Recognition of a TRAM domain-containing protein by an antibody Fv

The target was a TRAM domain-containing protein from Halobacteriales: MHGNTPYAGRPDEGETTSDRRRSVRRDLASVTASTRSLLTDDFVVGGEVTDGADGLSATVAVRPPVGQVVTVELAPEDLTGDLAPELAAGAALQVLNAPKGVPDHAS

The starting binder was an antibody Fv with heavy and light variable domains: VH: EVQLVESGGGLVQPGRSLRLSCTASGFVFILQKMSWVRQAPGKGLEWVAEIRSRSSTGHTEYAESVKGRFTISRDDSKSIVYLQMNSLRTEDTALYYCTRINLEPSEDGSKTYQYMDVWGKGTTVTVSS VL: DIQMTQSPSSVSASVGDRVTITCRASQSISSNLNWYQQKPGKAPKLLIYAASTLQSGVPSRFSGSGSGTDFTLTISSLQPEDFASYFCQQAYSLPWTFGGGTKVEME

Residues are numbered sequentially along each chain, without an antibody numbering scheme. All structures and effects were computed, and none was confirmed by experiment.

The site on the target combined a strand, running from Val70 to Leu74, with neighboring loops and helices. Its hydrophobic residues, Val72, Leu74, Leu83 and Leu87, lay near the acidic Asp78, Asp82 and Glu86.

The starting antibody met this surface through its heavy chain. In CDR-H1, Ile30 rested against target Glu86, and Leu31 against target Val72, Glu86 and Leu87. CDR-H2 supplied polar contacts through Arg52, Ser53, Arg54 and His59. In CDR-H3, Asn102 hydrogen-bonded to target Gln68, while Leu103 lay on target Thr71 and Glu73. This design was the first running best.

Of the starting design and the heavy S53F variant, the better predicted binder was the starting design, by a wide margin. Heavy Ser53 had hydrogen-bonded to the backbone of target Glu73, and with phenylalanine the complex could not be modelled reliably. The ring lacks a hydroxyl and was probably too bulky to sit so near the strand.

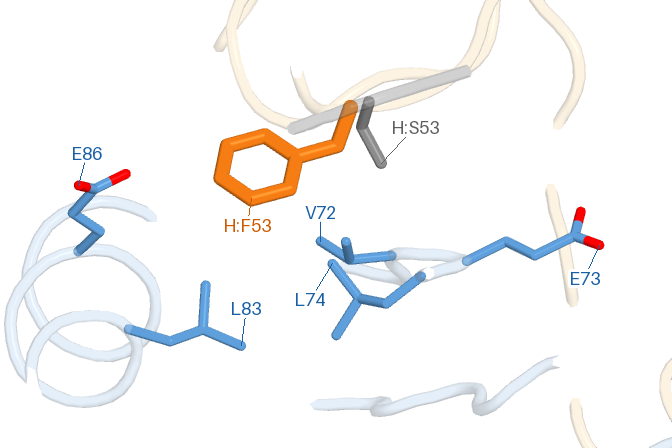
Heavy S53F near target Val72, Glu73 and Leu74, with the old side chain in gray, the new one in orange and target residues in blue. Each close-up shows one of several predicted models, with close polar atoms joined by dashes; a bond that most other predictions lack is treated as absent in the text.

The next change was heavy R52L/N102Q, and the predicted hold was neither tighter nor looser. Heavy Leu52 traded arginine's hydrogen bond to target Ser57 for packing against target Glu73 and Leu74. Heavy Gln102, a longer amide, kept the hydrogen bond to target Gln68. The new packing may have offset the lost bond, although neither mutation was tested alone. The pair was not kept.

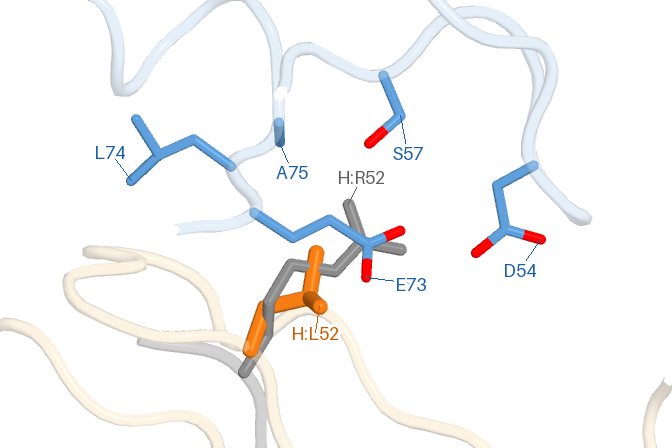
Heavy R52L with target Ser57, Glu73 and Leu74.

Introducing heavy R54V brought no appreciable shift in predicted binding. Heavy Arg54 had lain against target Leu74 and Leu83, hydrogen-bonded to Thr80 and the Asp78 backbone, and formed salt bridges with Asp82 and Glu86. Valine made no consistent contact, and the antibody docked differently, so the tie did not show that those interactions were dispensable in the original arrangement. Arginine stayed.

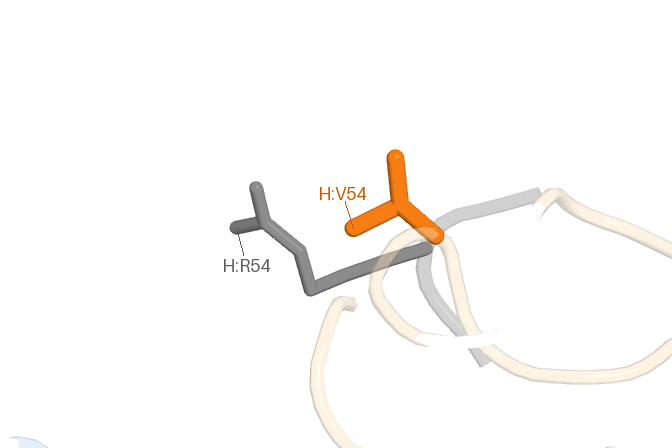
Heavy R54V, with the old binder laid onto the new pose and no target residue near enough to draw.

Between the running best and the heavy S56P variant, neither was the better predicted binder. Heavy Ser56 had only grazed target Asp78. Proline gave up that touch, while heavy Val28 in CDR-H1 gained packing against target Gly90. Little seemed at stake in this exchange, and serine was retained.

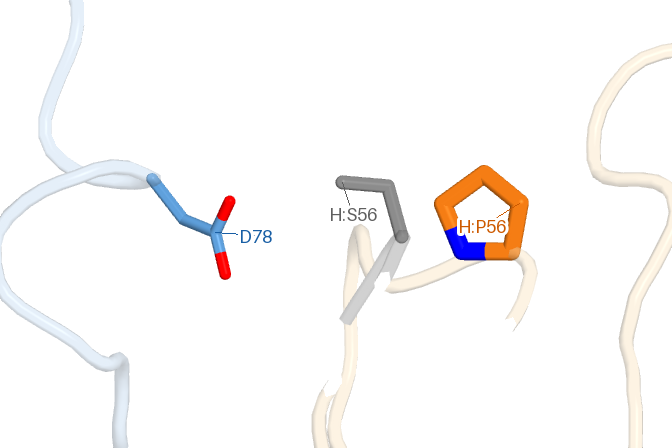
Heavy S56P with target Asp78.

With the mutation heavy L31F, the predicted hold became far looser. Heavy Leu31 had fitted among target Val72, Glu86 and Leu87, where strand met helix, and the variant had no dependable placement. Both side chains are hydrophobic, which suggested that this spot selected for shape and could not accommodate a larger, rigid ring. Leucine remained.

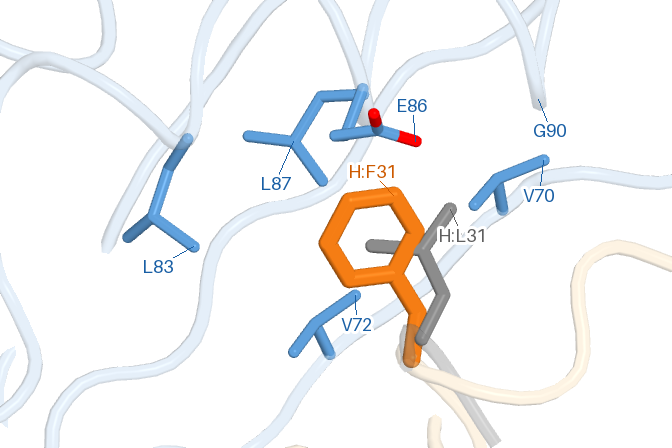
Heavy L31F among target Val70, Val72, Glu86 and Leu87.

Introducing heavy R54N produced a steep decline in predicted binding, and the variant was set aside. No trustworthy model of its complex emerged. Asparagine is short and neutral, so it probably could neither cover target Leu74 and Leu83 nor replace arginine's pairing with target Asp82 and Glu86.

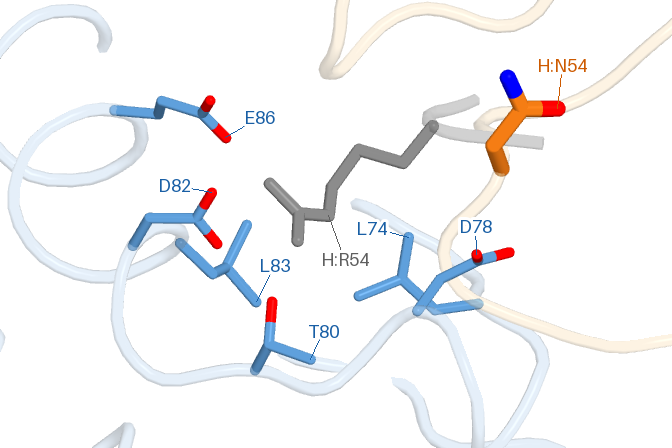
Heavy R54N laid onto the earlier design's pose, with target Leu74, Asp82, Leu83 and Glu86.

Of the running best and the heavy N102H variant, the better predicted binder was the variant, by far. Heavy Asn102 had hydrogen-bonded to target Gln68, whereas histidine packed against both Gln68 and Val69 in the same target loop. The flat ring appeared to cover this loop better than an amide could, consistent with the unchanged result for the earlier pair containing glutamine. This variant became the running best.

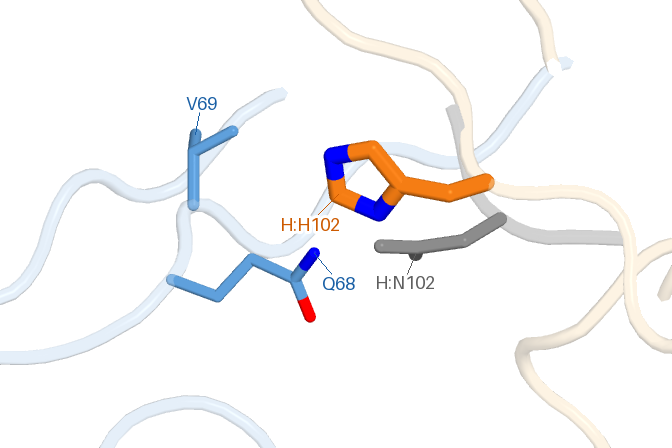
Heavy N102H with target Gln68 and Val69.

The change to heavy V28L/R54K left the predicted hold looser, and it was not carried forward. The antibody adopted another pose. Heavy Val28 had rested on target Gly90, but Leu28 lay against target Gln68 and hydrogen-bonded to it through the binder's backbone. Heavy Lys54 kept arginine's charge yet none of its contacts with the target's leucines and acids. Positive charge thus seemed insufficient to preserve the arrangement, though the loss could not be assigned to either mutation.

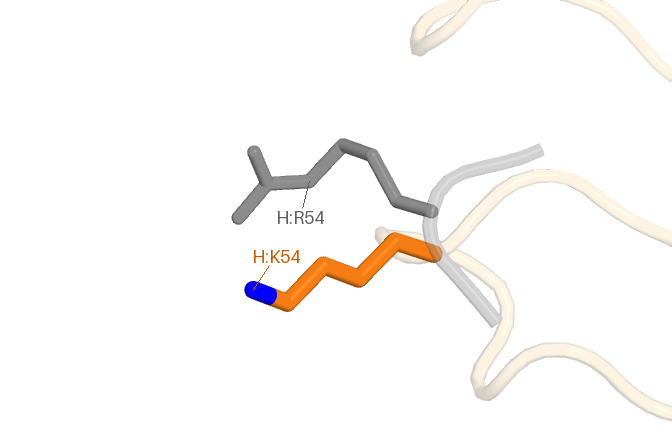
Heavy R54K, with the old binder laid onto the new pose and no target residue within drawing range.

Introducing heavy R54Y gave an improvement in predicted binding and a new running best. Tyrosine kept the packing against target Leu74 and Leu83 and hydrogen-bonded to the Leu83 backbone, giving up arginine's salt bridges and hydrogen bonds. Elsewhere, the heavy Ser56 backbone gained a hydrogen bond to target Asp78, as did heavy Arg100 to target Gln68. Heavy His59 lost contact with target Ala75 and Glu77, and heavy Leu103 with target Val72.

Despite the surrounding acids, heavy position 54 evidently needed no charge. Tyrosine and arginine share long reach, a flat group and a hydrogen-bonding tip, which may have been what this pose required.

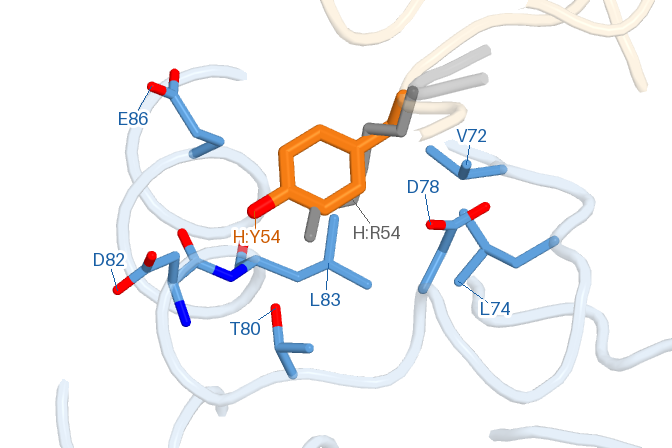
Heavy R54Y with target Leu74, Asp82, Leu83 and Glu86.

Neither the running best nor the heavy I30R variant was clearly the better predicted binder. Heavy Ile30 had packed against target Glu86, and arginine formed a salt bridge with it instead. The attraction may only have repaid the lost packing and the cost of stripping water from the charges. The running best was unchanged.

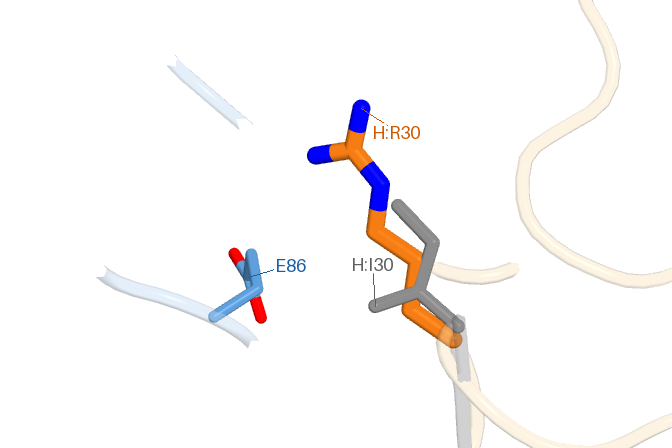
Heavy I30R with target Glu86.

The mutation heavy Y54L made the predicted hold much looser, so tyrosine stayed. Heavy Tyr54 had both packed against target Leu74 and Leu83 and bonded to the Leu83 backbone, while the leucine variant could not be placed with confidence. Hydrophobicity alone was apparently not enough for this pose. Valine had been tolerated earlier, but in another background and with a different docking.

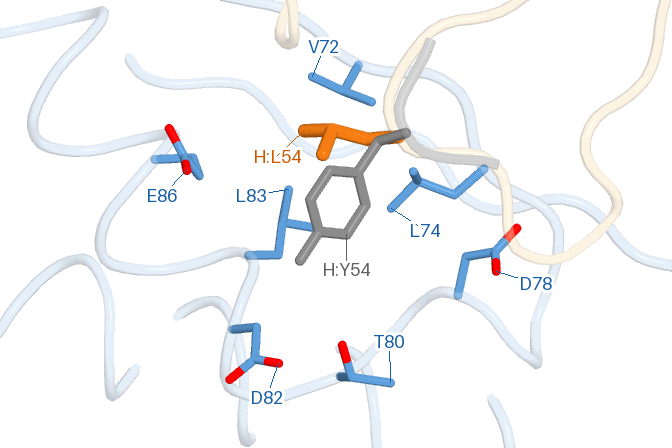
Heavy Y54L laid onto the earlier design's pose, with target Leu74, Leu83 and Glu86.

Introducing heavy T112L/Q114K in CDR-H3 led to a large decline in predicted binding. Heavy Thr112 and Gln114 had merely brushed target Thr59 and Glu73, respectively. In an altered pose, heavy Leu112 lay across target Gly46, Gly47, Glu48, Thr59 and Ala61, and heavy Lys114 formed a salt bridge with target Glu48. These added contacts did not explain the decline, which may have come from abandoning a better overall fit. Both mutations were dropped.

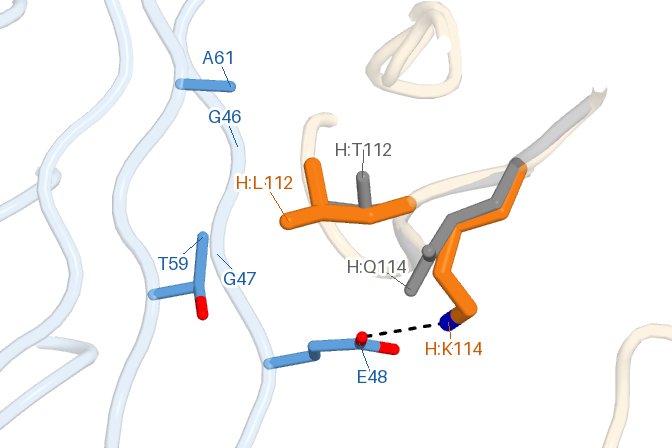
Heavy T112L/Q114K, with the old binder laid onto the new pose, near target Glu48, Thr59 and Ala61.

Of the running best and the heavy I30R/Q32Y variant, the better predicted binder was the variant, and both mutations were kept. Heavy Arg30 packed against target Glu86, as isoleucine had, and added salt bridges to target Asp82 and Glu86. Heavy Tyr32 lightly touched target Val70 and Gln94, where glutamine had made no lasting contact. Heavy Tyr54 moved its hydrogen bond from the target Leu83 backbone to target Glu86.

Because I30R alone had made no difference in the same background, the gain appeared to depend on Q32Y, by itself or together with the arginine. The new ring's slight contacts hardly accounted for it, though it may have helped position CDR-H1.

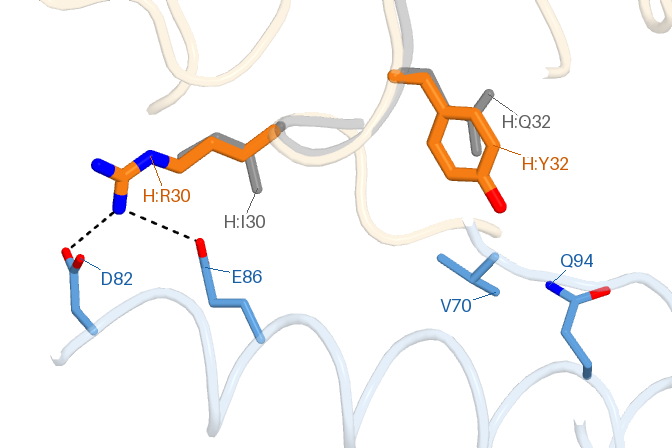
Heavy I30R/Q32Y with target Val70, Asp82, Glu86 and Gln94.

With the change heavy S55N, the predicted hold was about the same. Serine and asparagine alike only skimmed target Asp78, as might be expected of small polar residues at the rim. Heavy Tyr54 gained packing against target Asp78, and heavy Leu103 against target Val72 and Glu73, without evident benefit. The mutation was not retained.

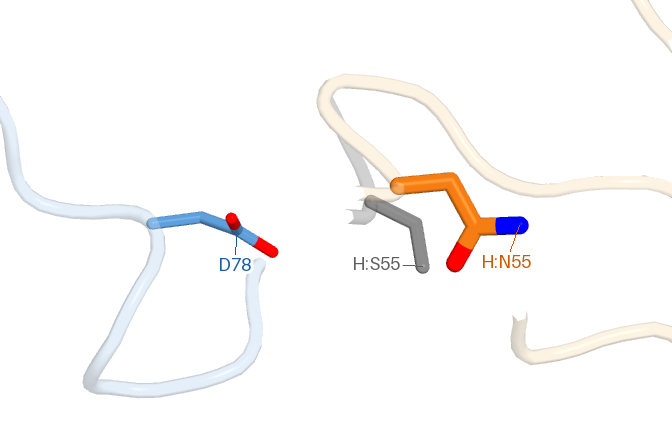
Heavy S55N with target Asp78.

The best design overall carried heavy I30R/Q32Y/R54Y/N102H, had a confidently modelled interface, and was predicted to bind far better than the start: VH: EVQLVESGGGLVQPGRSLRLSCTASGFVFRLYKMSWVRQAPGKGLEWVAEIRSYSSTGHTEYAESVKGRFTISRDDSKSIVYLQMNSLRTEDTALYYCTRIHLEPSEDGSKTYQYMDVWGKGTTVTVSS VL: DIQMTQSPSSVSASVGDRVTITCRASQSISSNLNWYQQKPGKAPKLLIYAASTLQSGVPSRFSGSGSGTDFTLTISSLQPEDFASYFCQQAYSLPWTFGGGTKVEME

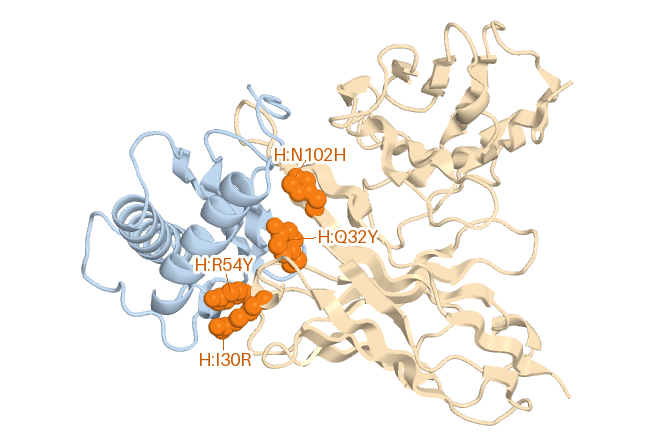
The whole final complex, with the target in pale blue, the binder in pale orange and side chains that differ from the start as orange spheres.

Against this target, the predictions favored an interface carried by the heavy CDRs. In CDR-H1, they favored Leu31 between target Val72 and Leu87, and Arg30 facing target Asp82 and Glu86 when accompanied by heavy Tyr32, while heavy Val28 rested on target Ala89 and Gly90. In CDR-H2, they favored a small serine at position 53 and a long, flat, hydrogen-bonding side chain at 54, with tyrosine the best tried. Nearby, heavy Ser56 bonded to target Asp78. In CDR-H3, the largest gain came from a histidine ring at 102 against target Gln68 and Val69. Alongside it, heavy Leu103 and Pro105 lay on target Thr71, and heavy Glu104 paired with target Arg63.

The predictions disfavored phenylalanine at heavy 31 or 53, asparagine or leucine at heavy 54, and the pose-changing heavy pairs V28L/R54K and T112L/Q114K. Acidic as the site was, they rewarded a fitting shape more reliably than added positive charge.